Substitutions in a minibinder against a Nocardioides SRPBCC protein

The target is an SRPBCC domain-containing protein from Nocardioides.

Target sequence: MDLSPIVVEQVVPVGPDAAFTAFTRDLGAWWDPRLTPDPATYTGVDLDPEVGGEVAMRHGDERFVWGRVSAWEPGVRYAQSFTLALDRAHPTSLEVTFAAEEGGTRVRLTHGGWTAENGHRRGTFGEWGLLLGRYAQHVAGAAG

Starting binder sequence: ARALERALENLKEYMRQASPLISEEAWRRLEELEEAVAGAPGGEIAALKKVERKLAEVREALGPVDDSAILRPLIVINYMEQQAEKRQ

The predicted pose of the binder on its target:
């Protein structure tokens, strides 16, 4: 069973602070509505911007919590627990780092915390590259 | 509460489009999954756990192909389980 982290990267044409803000505060805008409980009622993501804050999808008046913020370092690092499509008793982790480089910011997303208890689900998360591509398109559109 | 049925129809459509690679066993497991979903209209935890087990059997029967196709049903099941726990 492969328990290694899933890692994807994009370089985006903005500085690290703007890349961090777009990733976190605009999460609901670039997330794929098809990867939510119900695209027809999805209206965004509520991300409470502090360690311990909830990360929840909004569906009408309902909230679906799928993470909790574990690191909030603007322009440097965002992390959260991750339970989307997973047993909440055995959460995984999502870590996103932002490093300045020529032409913008290298954004590295790592989905880790795979264990014997949740590792059978790792193969279902093959779309992180596409999701990070949506993020990159969002950033490029805003940069303009 | 028809989100799970819609997610199942999406999985079924994926399997139709990949049909030369999809075994008879996978199609049989899909039928069992559809029955389990039909048997869970109230969203009770025990019924949802059965749906989850039947989905796992479909995933196993699909073999080494990319199994991201089951992500949407899993998201819906996880949501429904969270809502059912709030009612407890």
């Amino acid at each position: 069973m492969d328990l290694s982290p899933i890692v994807v990267e994009q370089v985006v044409p903005v500085g690290p602070d703007a890349a961090f803000t777009a990733f976190t505060r605009d999460l609901g805008a670039w997330w794929d509505p098809r990867l939510t409980p119900d695209p027809a009622t999805y209206t965004g993501v509520d991300l409470d911007p502090e360690v311990g804050g909830e990360v929840a999808m909004r569906h009408g008046d309902e909230r679906f919590v799928w993470g909790r913020v574990s690191a909030w370092e603007p322009g440097v690092r965002y992390a959260q627990s991750f339970t989307l499509a997973l047993d909440r008793a055995h959460p995984t982790s999502l870590e996103v780092t932002f490093a300045a480089e020529e032409g913008g910011t290298r954004v590295r997303l790592t989905h880790g915390g795979w264990t014997a208890e949740n590792g059978h689900r790792r193969g279902t998360f093959g779309e992180w590259g596409l999701l990070l591509g949506r993020y990159a398109q969002h950033v490029a559109g805003a940069a303009g | 509460a028809r989100a799970l049925e819609r997610a199942l129809e999406n999985l079924k459509e994926y399997m139709r489009q990949a049909s030369p690679l999809i075994s008879e066993e996978a199609w049989r497991r899909l039928e069992e999954l559809e029955e389990a979903v039909a048997g869970a209209p109230g969203g009770e935890i025990a019924a949802l756990k059965k749906v989850e087990r039947k989905l796992a059997e479909v995933r196993e029967a699909l073999g080494p192909v990319d199994d991201s196709a089951i992500l949407r049903p899993l998201i819906v099941i996880n949501y429904m389980e969270q809502q059912a726990e709030k009612r407890q």

The structures and outcomes that follow are computed predictions, and none comes from an assay.

1. Does combining L71D, I75V and Q82L give a gain in affinity? Prediction: No, it sharply reduces modelled affinity. In the starting binder, our first parent sequence, all three residues sit on helix 4. Leu71 rests against target Phe125, Ile75 nestles among target Leu35, Thr36, Pro37, Leu84 and Ala85, and Gln82 hydrogen-bonds to the backbone of target Val65. The candidate cannot be placed reliably on the target. Adding charge and trimming a side chain in this nonpolar patch may be costly, but no single substitution can be blamed.

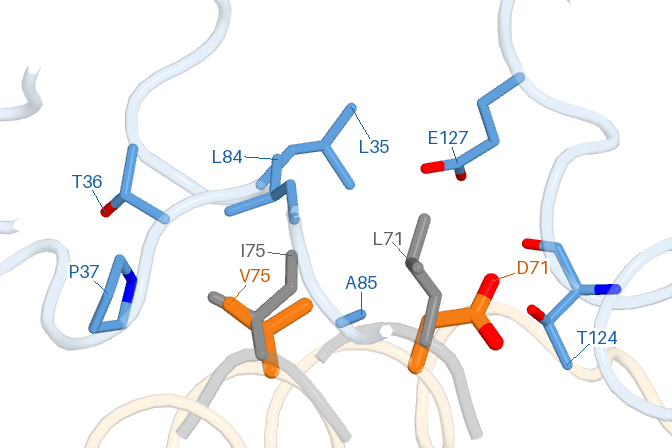
I75V and L71D near target Leu35, Pro37, Ala85 and Thr124, with old side chains gray, new ones orange and target residues blue. Each close-up shows one of several predicted models, with close polar atoms joined by dashes; some don't hold up in repeat predictions, and the text doesn't count them.

2. Does the L71F and R72E variant represent an improvement in binding? Prediction: No; computed binding is about the same, and the parent sequence stays. The larger binder Phe71 still meets target Phe125 and also reaches Leu35 and Ala85. Next door, binder Glu72 gives up the contact that arginine makes with target Arg34. The two effects may cancel, or each may be small.

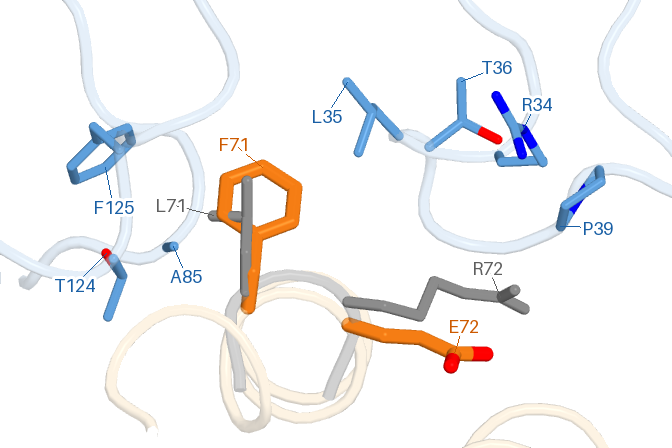
L71F and R72E with target Arg34, Leu35, Ala85 and Phe125.

3. What do D67T and K86M do to the strength of the complex? Prediction: Nothing notable is expected, and neither is kept. In the binder loop before helix 4, Thr67 lies against target Gly123 and Thr124 as aspartate does, while its hydrogen bond moves from the backbone of target Thr124 to that of Gly126. Binder Met86 loses lysine's bond to the backbone of target Arg63, which suggests that this bond is dispensable.

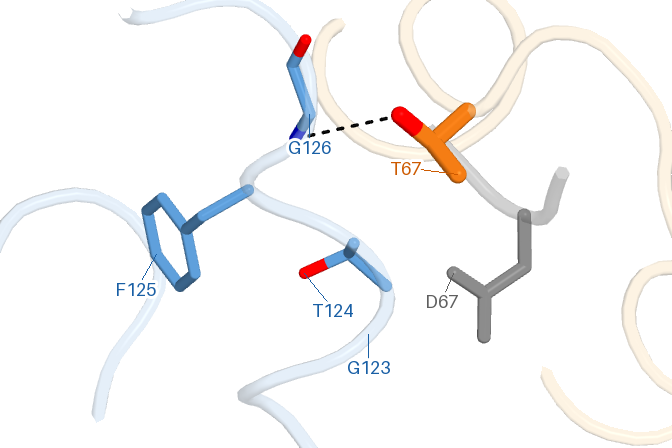
D67T beside the target stretch from Gly123 to Gly126.

4. Can you tell whether E52K, L74Y and Y79R damage the interface? Prediction: Yes, modelled binding suffers badly. On binder helix 3, Glu52 forms a salt bridge with target Arg121, which Lys52 only grazes. On helix 4, Tyr74 keeps leucine's contacts with target Ala85 and Arg121, while Arg79 stays against target Pro37 and Phe64 and adds a salt bridge to Glu62. That new bridge does not rescue the candidate. Charge reversal near target Arg121 is one plausible cause, though it is not tested alone.

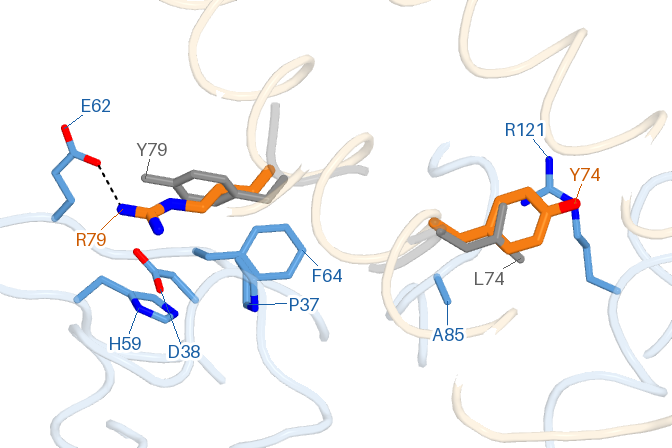
Y79R and L74Y with target Pro37, Glu62, Phe64, Ala85 and Arg121.

5. Is the E52Q, R72Y and I75K variant worth synthesizing for tighter binding? Prediction: No, it is expected to bind far worse. No dependable bound arrangement emerges, so we can reason only from the parent sequence. Binder Gln52 lacks the charge that pairs with target Arg121, and Tyr72 replaces the binder's contact residue for target Arg34. Binder Lys75 brings a charge to the largely nonpolar site around target Leu35, Pro37 and Leu84, making it a likely but unproven culprit.

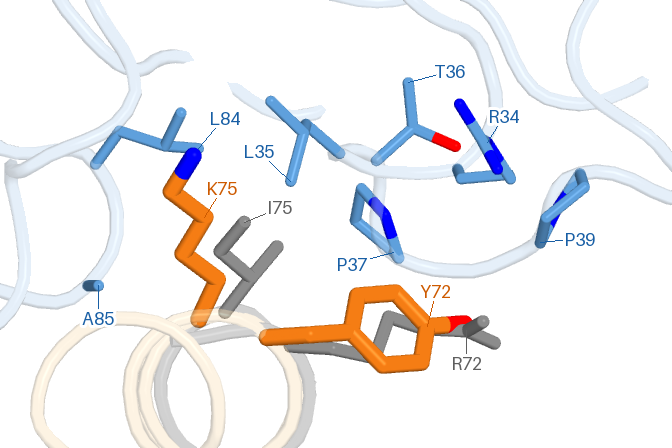
I75K and R72Y, with the candidate laid onto the parent's pose, near target Arg34, Leu35, Pro37 and Leu84.

6. Is G63R a gain-of-affinity substitution? Prediction: No, it reduces computed affinity. Here neither glycine nor arginine at this position on binder helix 3 makes lasting contact with the target. Elsewhere, binder Ser68 replaces Asp67 against target Thr124, and binder Asn78 loses touch with target Phe64. The effect may be indirect, and the contacts do not clearly explain it.

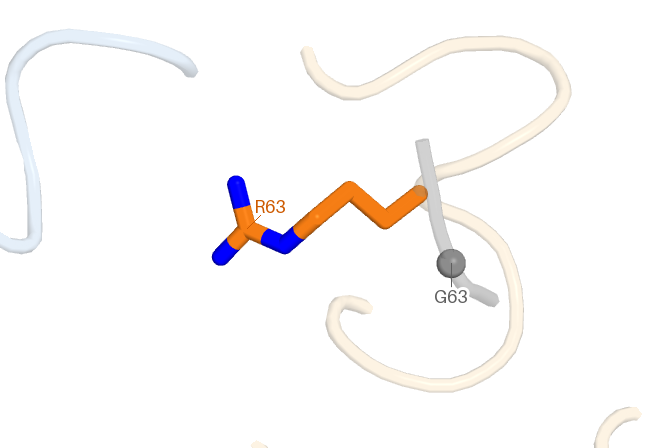
G63R, with no target residue close enough to be drawn.

7. Does the D67S variant improve binding to the target? Prediction: No; modelled binding is neither better nor worse, so the parent sequence stands. Binder Asp67 leans on target Gly123 and Thr124 and bonds to the Thr124 backbone, whereas Ser67 simply bonds to the Gly123 backbone. A small polar side chain seems sufficient in this loop, with or without a charge.

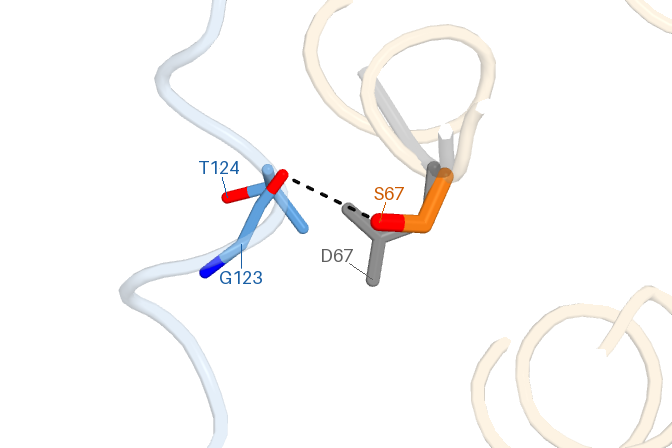
D67S beside target Gly123 and Thr124.

8. What does N78S do to the strength of the complex? Prediction: It strengthens the modelled complex. On binder helix 4, Asn78 touches target Phe64 and Ala85 and hydrogen-bonds to the backbone of target Leu86. Ser78 stays against Ala85 and bonds to that residue's backbone instead. The shorter side chain may fit this target loop more comfortably while still supplying a polar partner. N78S joins the parent sequence.

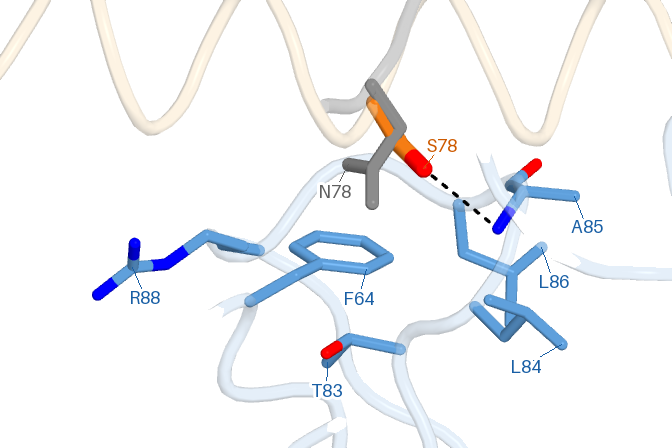
N78S with target Phe64, Ala85 and Leu86.

9. Would you say that Q83E damages the interface? Prediction: Yes, binding is expected to suffer. In the current parent sequence, Gln83 on helix 4 hydrogen-bonds to the backbone of target Arg63, a residue that Glu83 hardly reaches. Glutamine's amide can donate a hydrogen bond and glutamate's carboxylate cannot, which may explain the loss.

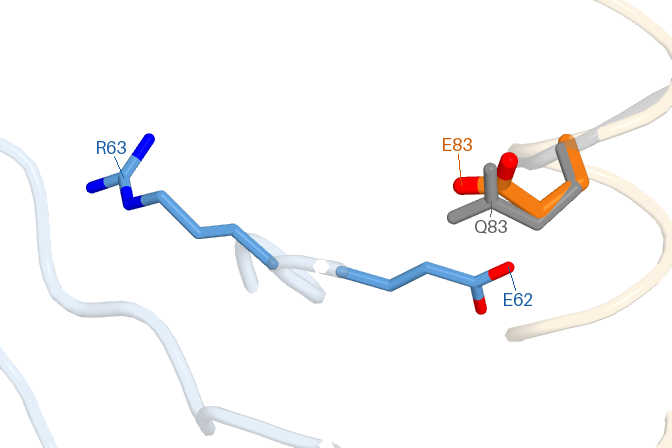
Q83E beside target Glu62 and Arg63.

10. Is a candidate with W27F, G63R and D67S worth making if the goal is tighter binding? Prediction: No, its computed binding is far worse. Binder positions 27, on helix 2, and 63 hold no steady target contact before or after. Binder Ser67 again bonds to the backbone of target Gly123, and binder Ser68 settles against target Thr124. The earlier single substitutions cast more suspicion on G63R than on D67S, although losing tryptophan could also disturb the binder's fold.

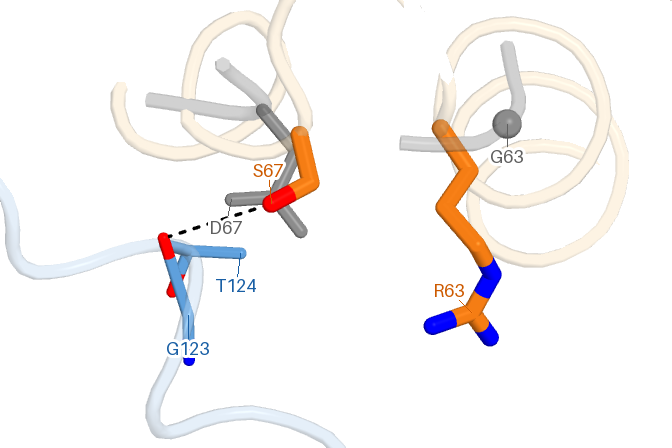
D67S and G63R, shown with target Gly123 and Thr124.

11. Is L71I a gain-of-affinity substitution? Prediction: No, predicted affinity is essentially unchanged, and the parent sequence keeps leucine. Binder Ile71 preserves the contact with target Phe125 and adds Ala85 and Thr124. The site appears to accept either nonpolar shape, and touching more residues need not mean a better interface.

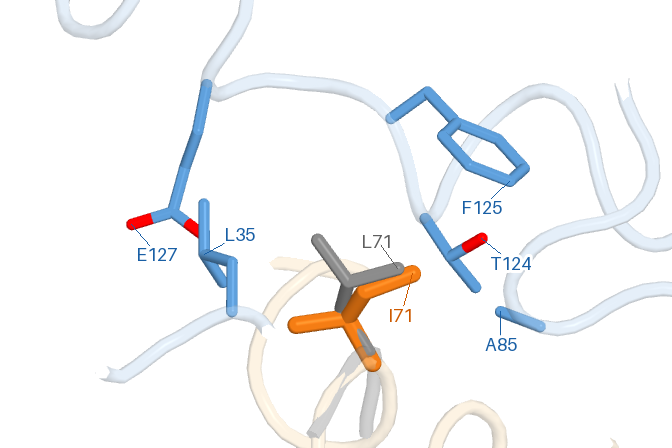
L71I with target Ala85, Thr124 and Phe125.

12. Does the R59Q, L74K and Y79F variant represent an improvement? Prediction: No, a large regression in modelled binding. Binder Leu74 lies against target Ala85 and Arg121; Lys74 keeps the first contact but sets a positive charge beside the arginine. Binder Phe79 retains target Pro37 and Phe64 and adds Glu62, while position 59 on binder helix 3 goes from no steady contact to brushing target His120 and Thr124. Binder Ser78 also loses its bond to target Ala85. Repulsion at Lys74 is a reasonable explanation, though not an isolated one.

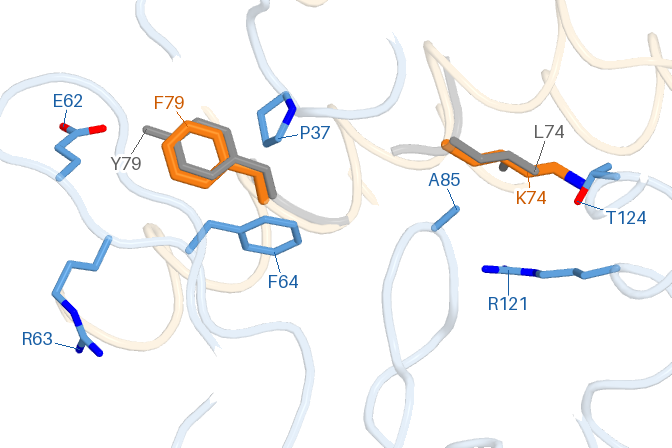
Y79F and L74K with target Pro37, Glu62, Phe64, Ala85 and Arg121.

13. What does G63R alone do to the complex now that the parent sequence carries Ser78? Prediction: It greatly weakens the modelled complex. Binder Arg63 again finds no stable partner. Binder Asp67 loses its packing against target Thr124, which binder Arg59 and Ser68 now touch. The resemblance to candidate 6 suggests an unfavorable local shift, but the contacts do not account for the size of the drop.

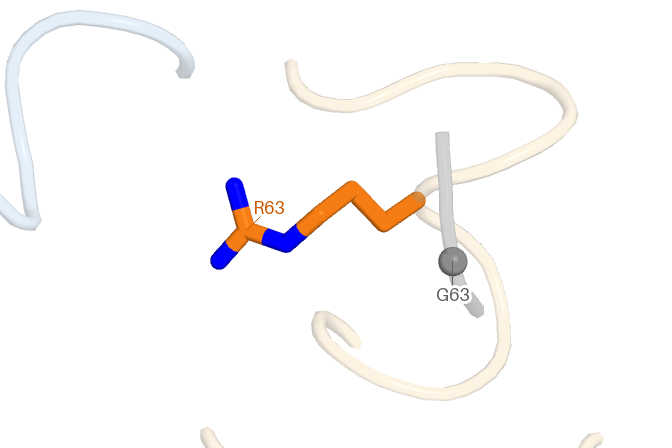
G63R on the binder, with no target residue within drawing range.

14. Can you tell whether A1G, L71I and Y79F together damage the interface? Prediction: No, they are expected to benefit binding, and all three enter the parent sequence. Binder residue 1 has no steady target contact in either form. Binder Ile71 adds target Thr124 to Phe125, and binder Phe79 adds target Glu62 to Pro37 and Phe64. Since L71I alone is neutral, it is tempting to credit removal of the tyrosine hydroxyl, but A1G or the combination could also be responsible.

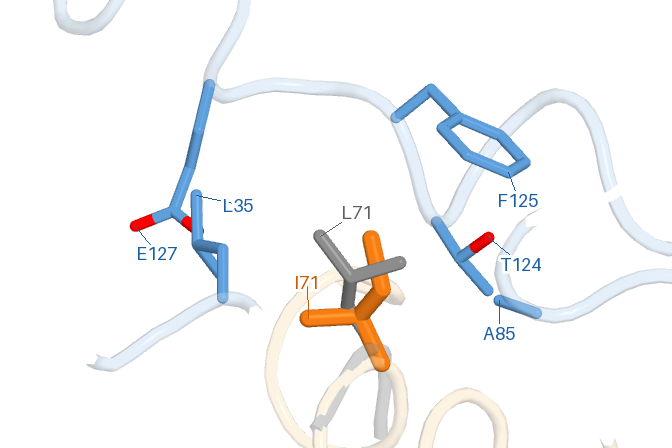
L71I near target Leu35, Ala85, Thr124 and Phe125.

15. Is the D67W variant worth synthesizing for tighter binding? Prediction: No, it is predicted to bind worse. Binder Trp67 touches the same target residues as aspartate, Gly123 and Thr124, so the contacts offer little explanation. Given the earlier tolerance of serine and threonine, a bulky ring may simply suit this loop poorly.

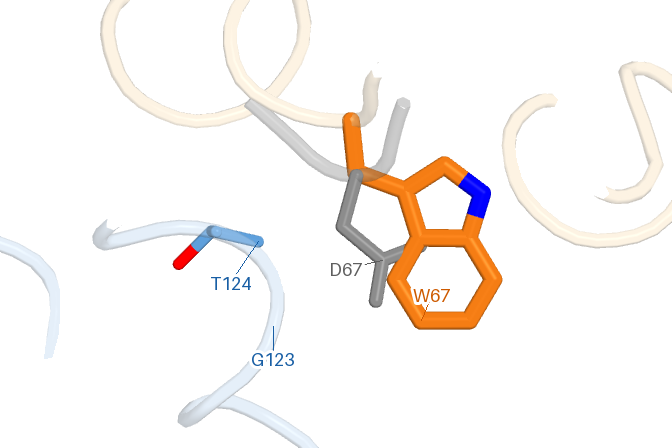
D67W beside target Gly123 and Thr124.

16. Do F79Y and Q82S give a gain in affinity? Prediction: No, computed affinity falls steeply. Binder Tyr79 keeps target Pro37 and Phe64 but no longer rests against Glu62. Binder Ser82 still touches target Phe64, yet loses glutamine's packing and backbone hydrogen bond at target Val65, presumably because it is too short. A new bond from binder Gln83 to target Glu62 does not compensate. Either substitution, or both, may drive the loss.

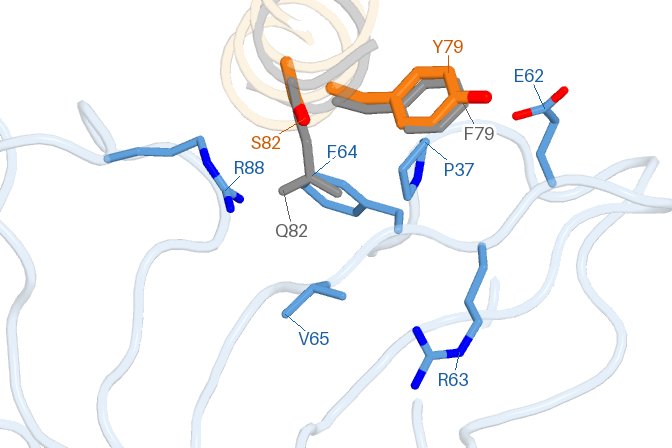
F79Y and Q82S with target Pro37, Glu62, Phe64 and Val65.

17. Does the A7G and G63R variant represent an improvement in binding? Prediction: Yes, a predicted improvement, and both are carried forward. Binder Arg63 now lies against target His120 and hydrogen-bonds to it, with a backbone hydrogen bond to target Arg121 as well, where glycine has no steady contact. Position 7 on binder helix 1 makes no lasting contact either way, but nearby Asn10 gains bonds to target Pro37 and Asp38. Binder Glu52 switches its salt bridge from target Arg121 to Arg88. Because G63R alone hurts earlier parents, A7G or the substitutions from candidate 14 may permit a shifted seating in which arginine becomes useful.

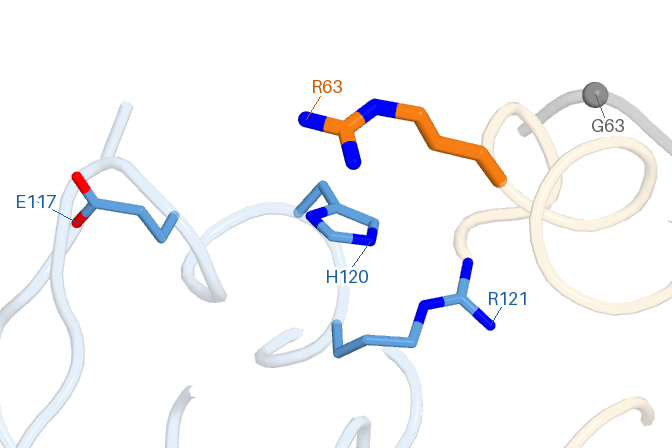
G63R, with the parent laid onto the candidate's pose, near target Glu117, His120 and Arg121.

Candidate 17 is the best design overall. It carries A1G, A7G, G63R, L71I, N78S and Y79F, has a confidently modelled interface, and is predicted to bind far better than the starting binder.

Final binder sequence: GRALERGLENLKEYMRQASPLISEEAWRRLEELEEAVAGAPGGEIAALKKVERKLAEVREALRPVDDSAIIRPLIVISFMEQQAEKRQ

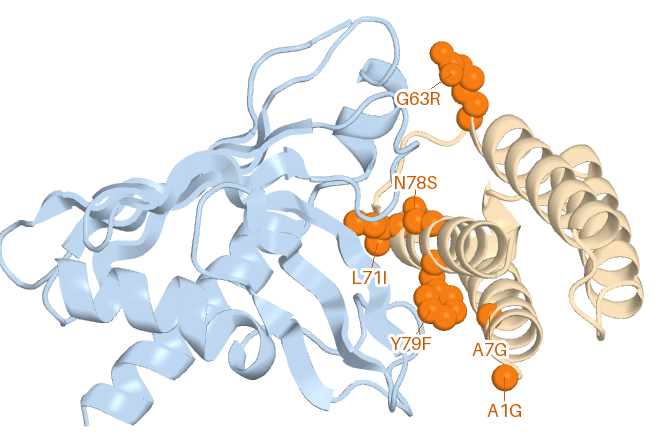
The whole final complex, with the target pale blue, the binder pale orange and side chains that differ from the start as orange spheres.

So what does this target want from a binder? The predictions favor a nonpolar face on binder helix 4: Ile71 against target Phe125, Leu74 against target Ala85 and Arg121, Ile75 among target Leu35, Pro37 and Leu84, Val76 on target Pro37, and Phe79 against target Pro37 and Phe64. Alongside it, they favor polar side chains of suitable length to bond with the target backbone, namely a short serine at binder position 78 and, less certainly, a longer glutamine at 82. Binder Glu52 and Glu85 pair with target Arg88, while binder Arg63 is favored only in the setting where it reaches target His120.

The predictions argue against tryptophan at binder position 67 and glutamate at 83. They also disfavor candidates that put a charge at binder positions 71, 74, 75 or 79 or remove the acid at 52, although that evidence comes entirely from substitutions made in groups.